# Side-chain chemistry at an antibody interface with a phage protein

A helical surface that mixes hydrophobic and charged side chains poses a difficult problem for a binder. Covering the nonpolar groups also draws water away from the neighbouring charges, which then need either a partner or continued access to solvent. The target studied here, a phage protein, presented such a surface, with leucines and tyrosines lying among glutamates and lysines. The binder was an antibody Fv. All structures and binding effects described below were computed, and none was measured.

Target sequence: MGENILNILRDLLQAARINGDKDRARNLQTMIGDLQRIDKNYVSRDQLVAYINSQLKAAEAAKQKAMKVGVEILVDEDYDRLLITLLQEYQPTQLNESQVRSYFAELVKLNPGITKGLLMKTIKQEYPGQYDGSMAAQIAGEFN

Starting Fv: VH: QVQLQESGPGLVKPSETLSLTCTVSGFSGGGYIRHWVRQAPGKGLEWLGVIVSAEVSSYNTPFTSRLTISVDTSKNQFSLKLSSVTAADTAVYYCARTNFPNDAHWGQGTLVTVSS VL: EIVLTQSPDFQSVTPKEKVTITCRASQSVGSRLHWYQQKPDQSPKLLIKHATTLASGIPSRFSGSGSGTDFTLTINSLEAEDAATYYCQQHYAVPDTFGQGTKLEIK

Numbering runs sequentially along each chain and follows no antibody scheme. Binder residues carry the prefix VH or VL, and residues without a prefix belong to the target. In each round, a variant was made from the parent, the best design up to that point, and compared with it.

In the starting model, CDR-H1 met E126 and the loop beyond it, CDR-H2 covered L107, L110 and L118, and CDR-H3 rested against S102 and Y103. The VL loops faced the charged pair E106 and K109.

## The VH loops on the helical face

In round 1, our calculations indicated that VH G30Y/F100L favored complex formation with the target. In CDR-H1, VH G30 had offered only a backbone hydrogen bond to Q130, whereas the tyrosine lay against P128 and formed a hydrogen bond with D46. In CDR-H3, VH F100 had touched S102 and Y103, while the leucine settled among L95, Q99, Y103 and Y127. Aromatic rings often pair well with proline, and a flexible leucine may have fitted its surroundings better than a rigid ring, but the gain could not be assigned to either replacement alone. Both were carried forward.

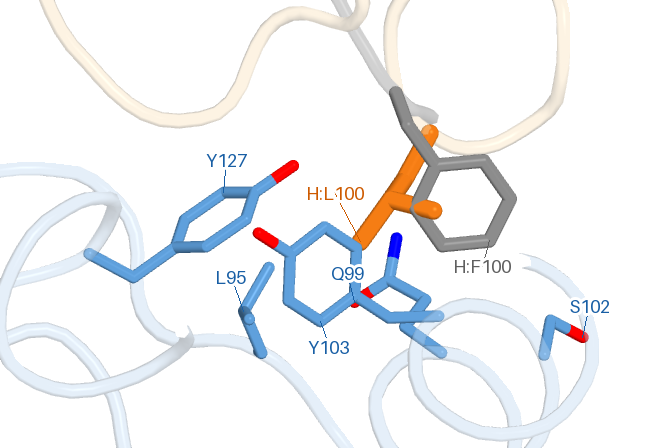
VH F100L with target L95, Q99, S102, Y103 and Y127, showing the old side chain in gray, the new one in orange and the target residues in blue. Throughout, dashed lines are the polar contacts of just the one model drawn; the text goes by what most predictions agree on, which may be fewer bonds.

For VH G31F, in round 2, the predicted verdict on binding was unfavorable. In the parent, VH G31 made a backbone-to-backbone hydrogen bond with E126 and also bonded through its backbone to Y127. The variant could not be placed reliably on the target. So close an approach of the main chains probably left little room for a phenyl ring, and the glycine was kept.

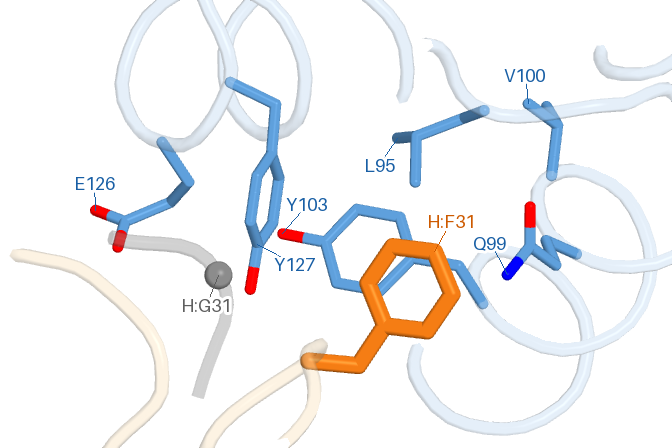
VH G31F with target L95, Q99, V100, Y103, E126 and Y127.

Round 3 evaluated VH V52T, which was predicted to bind far more weakly than the parent. VH V52, in CDR-H2, had rested on L107, and no dependable binding mode emerged with threonine. The two side chains are nearly the same shape, but threonine carries a hydroxyl in place of a methyl group. The loss therefore suggested a cost for burying a polar group against leucine, and the replacement was dropped.

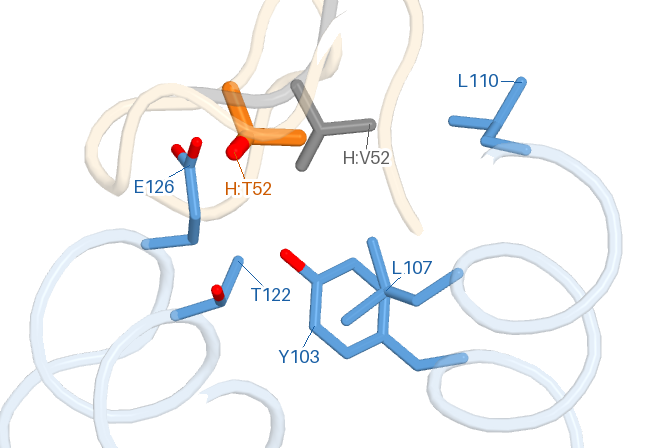
VH V52T with target Y103, L107, L110, T122 and E126.

The computed affinity of VH S57T, in round 4, showed no real departure from the parent. VH S57 only grazed L110 and N111, and the threonine likewise just brushed L110. Elsewhere, VH L100 lost its contact with L95. This CDR-H2 position seemed too peripheral for an extra methyl group to matter, and the parent stood.

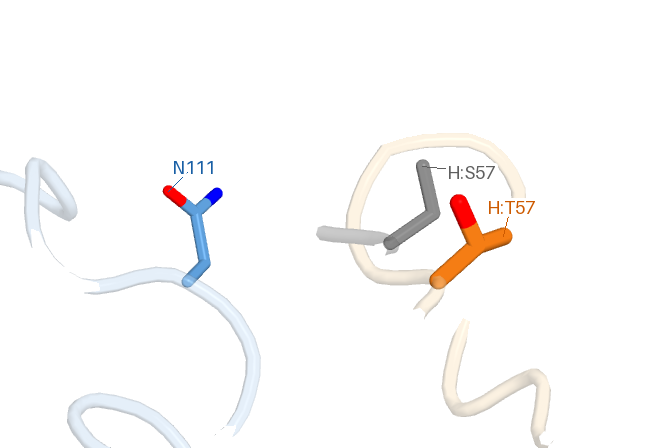
VH S57T with target N111.

In round 5, the calculations indicated that VH Y30I disfavored complex formation. Isoleucine kept neither the hydrogen bond to D46 nor the packing against P128, and made only glancing contact with Q130. VH L100 again parted from L95, although that had cost little in round 4. The likelier cause was that a short, branched side chain lacked the reach, flat face and hydroxyl of tyrosine, which was retained.

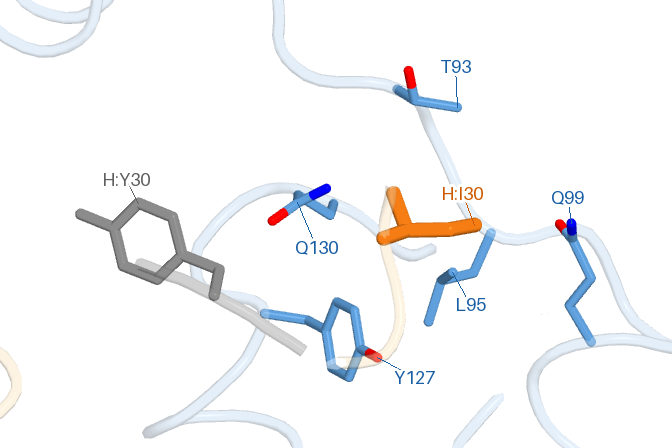
VH Y30I with target T93, L95, Q99, Y127 and Q130, the old binder laid onto the new pose.

For VH G31N/V50M, in round 6, the modelled verdict was strongly unfavorable. The parent used VH G31 for backbone bonds to E126 and Y127 and VH V50 to cover L110, while the variant had no trustworthy pose. The result agreed with a need for glycine at VH position 31, but the longer methionine could also have been responsible. Neither replacement was kept.

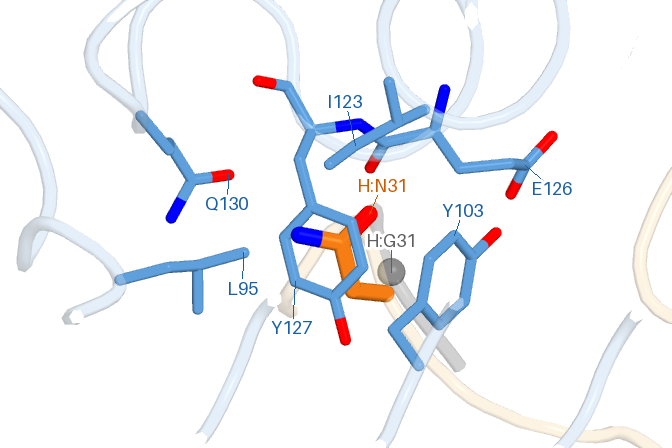
VH G31N with target L95, Y103, I123, E126, Y127 and Q130, the variant laid onto the earlier design's pose.

Round 7 tested VH V52T/L100F, and this binder was expected to bind much more weakly than the parent. Its placement was too uncertain to show what became of the VH V52 contact with L107, or of the cluster of L95, Q99, Y103 and Y127 around VH L100. Because VH V52T alone had already caused a large loss, the round said little about the return to phenylalanine. The parent was unchanged.

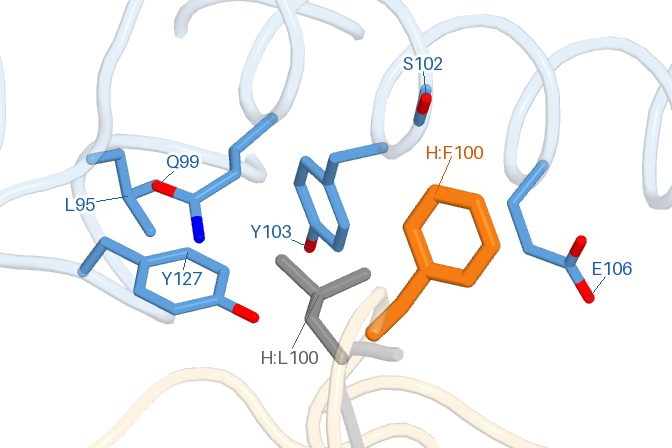
VH L100F with target L95, Q99, S102, Y103, E106 and Y127.

## CDR-L3 and the surroundings of K109

The predicted affinity of VL V94I, in round 8, declined from that of the parent. Both valine and isoleucine lay against K109 and L110, so the contacts did not explain the difference. The added carbon found no new partner, and valine stayed.

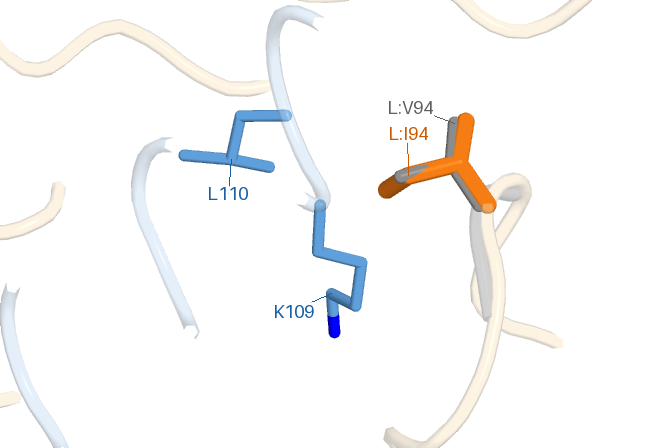
VL V94I with target K109 and L110, the old binder laid onto the new pose.

In round 9, our calculations indicated that VL H91D favored complex formation. In the parent, the histidine had packed against E106 and formed hydrogen bonds with E106 and K109, in addition to a backbone hydrogen bond to K109. Aspartate retained only the backbone bond, so direct contacts did not account for the gain. One possibility was that a negative charge suited a region where K109 lay close to the similarly positive VL R32. The variant became the new parent.

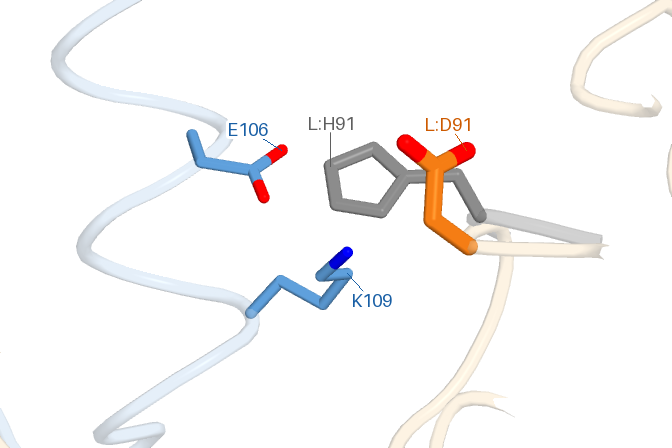
VL H91D with target E106 and K109.

## The leucine patch and neighbouring E106

When VH V52T was applied to this parent in round 10, the predicted verdict was strongly unfavorable. As before, valine had covered L107, and the threonine variant yielded no reliable complex. The altered VL chain evidently did not relieve the preference for a nonpolar group here, and valine remained.

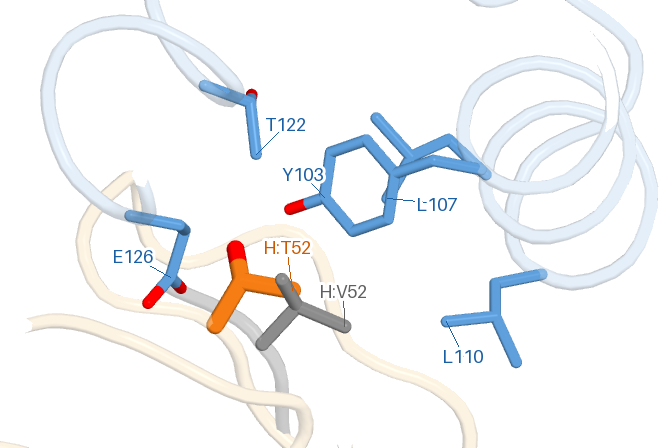
VH V52T with target Y103, L107, L110, T122 and E126.

Round 11 evaluated VH I33K/V56N, which was computed to bind far more weakly than the parent. VH I33 had only skimmed E106, and VH V56 had rested on L118. Although a lysine might in principle pair with E106, no credible pose was obtained. Bringing charged or polar groups to a partly hydrophobic surface may have carried a desolvation cost, but the two effects could not be separated, and both replacements were discarded.

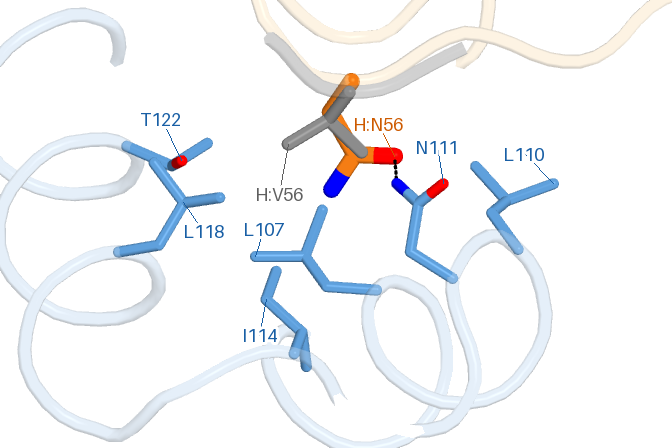
VH V56N with target L107, L110, N111, I114, L118 and T122.

The modelled affinity of VH V52D/VL R32K, in round 12, fell steeply from that of the parent. VH V52 had covered L107, and VL R32 had formed a salt bridge with E106 while lying near K109. The variant adopted a different pose, in which VH D52 formed a hydrogen bond with Y90 and pressed against the like-charged E89, while VL K32 lay on Y42. A carboxylate would be expected to suit the leucine patch even less than a hydroxyl, though the loss of arginine may have contributed. Neither replacement was retained.

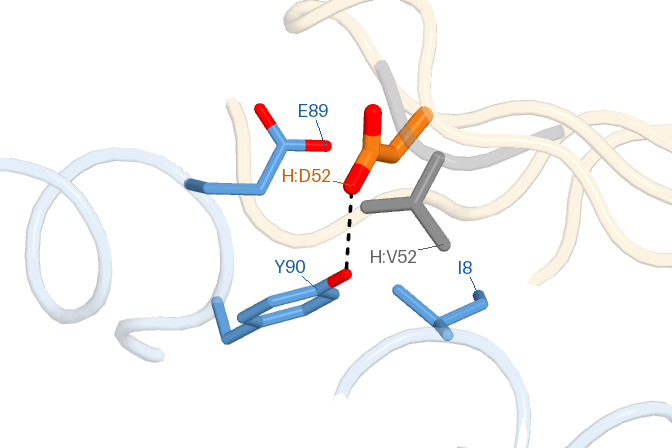
VH V52D with target I8, E89 and Y90, the old binder laid onto the new pose.

In round 13, the calculations indicated that VH I33F favored complex formation. Where isoleucine had scarcely reached E106, the phenyl ring packed against Y103, E106 and L110, which lie on successive turns of one helix. Nearby in CDR-H1, VH Y30 gained contact with Y127 as VH G31 lost its backbone bond to that residue. The broader side chain appeared to cover surface that isoleucine had left unused, and it was carried forward.

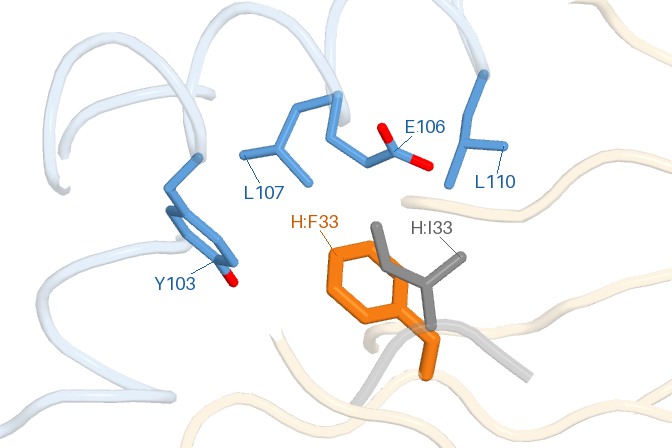
VH I33F with target Y103, E106, L107 and L110.

## CDR-L3 and CDR-H2 around L110

For VL D96E, in round 14, the predicted verdict was essentially neutral. VL D96 had formed a salt bridge with K109 in the starting model but hardly touched it in the current parent, and glutamate made no persistent target contact. VL V94 lost its packing against K109 and L110, while VH V56 gained contact with L110. Lengthening the acid brought no evident benefit, so aspartate was kept.

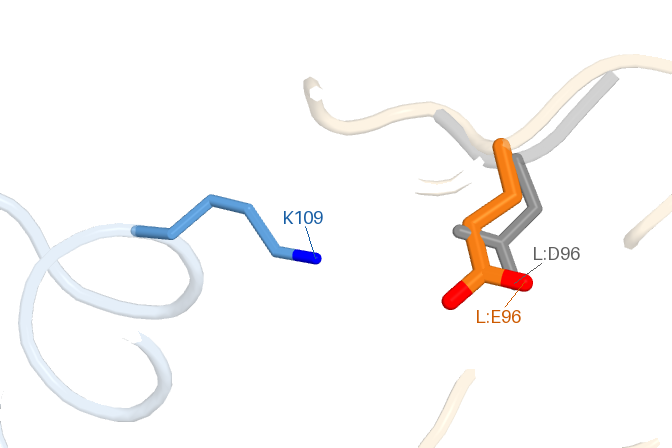
VL D96E with target K109.

Round 15 evaluated VH V52T/E55G, which was predicted to bind more weakly than the parent. Valine had contacted L107 and E126, whereas threonine lay against T122. Glycine gave up both the salt bridge from VH E55 to K121 and its packing against L118 and K121. Elsewhere, VH Y30 reached P92, VH F33 reached L107 and VH G31 regained its bond to Y127. These adjustments may explain why the loss was smaller than with VH V52T alone, but the parent had also changed, and the effect of removing the glutamate was not isolated. The variant was set aside.

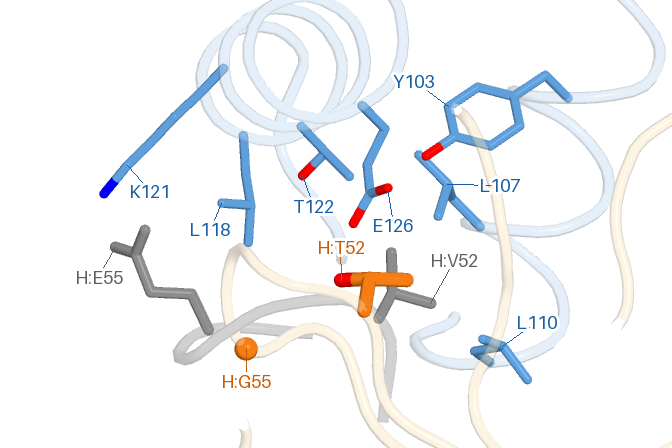
VH V52T/E55G with target Y103, L107, L110, L118, K121, T122 and E126.

The computed affinity of VH V50Y, in round 16, showed a large decline from the parent. Tyrosine contacted L110 just as valine had, while VH E55 lost its packing against K121 and VH G31 recovered its bond to Y127. These modest shifts did not fully explain so large a loss. The bulky ring may have disturbed the seating of CDR-H2, and valine was retained.

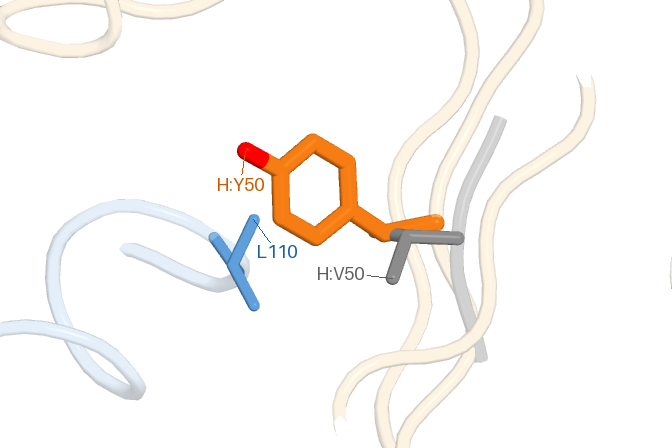
VH V50Y with target L110.

## The interface as a whole

The best design was the variant from round 13, which carried VH G30Y/I33F/F100L and VL H91D. It was predicted to bind far better than the starting Fv, and its interface was modelled with confidence.

Final Fv: VH: QVQLQESGPGLVKPSETLSLTCTVSGFSGYGYFRHWVRQAPGKGLEWLGVIVSAEVSSYNTPFTSRLTISVDTSKNQFSLKLSSVTAADTAVYYCARTNLPNDAHWGQGTLVTVSS VL: EIVLTQSPDFQSVTPKEKVTITCRASQSVGSRLHWYQQKPDQSPKLLIKHATTLASGIPSRFSGSGSGTDFTLTINSLEAEDAATYYCQQDYAVPDTFGQGTKLEIK

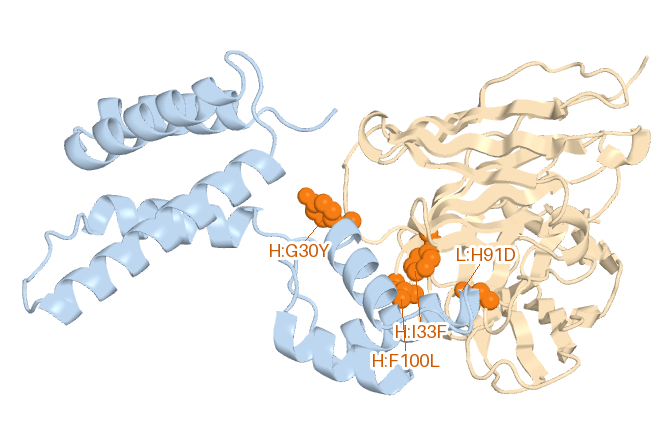
The whole final complex, with the target in pale blue, the binder in pale orange and the side chains that differ from the start as orange spheres.

The predictions favored a nonpolar centre over Y103, L107, L110 and L118, with side-chain size matched to each position. VH F33 spanned the helix, while compact valines at VH positions 50, 52 and 56 and VL position 94 covered the leucines. At the adjoining loop, VH Y30 lay against E126, Y127, P128 and Q130, no longer bonding to D46, and VH G31 allowed the main chain to pair with E126. VH L100 contacted Y103, although its contribution, like that of VH V56, was never isolated.

Around this centre, the favored design matched charge with charge: VH R34 with E126, VH E55 with K121 and VL R32 with E106. None of these salt bridges was tested alone, whereas aspartate at VL position 91, near K109, improved predicted binding by itself. The predictions argued against a large side chain at VH position 31, isoleucine in place of the ring at VH position 30 and extra bulk at VL position 94. They argued most strongly against tyrosine at VH position 50 and a polar group at VH position 52, even one with the shape of valine.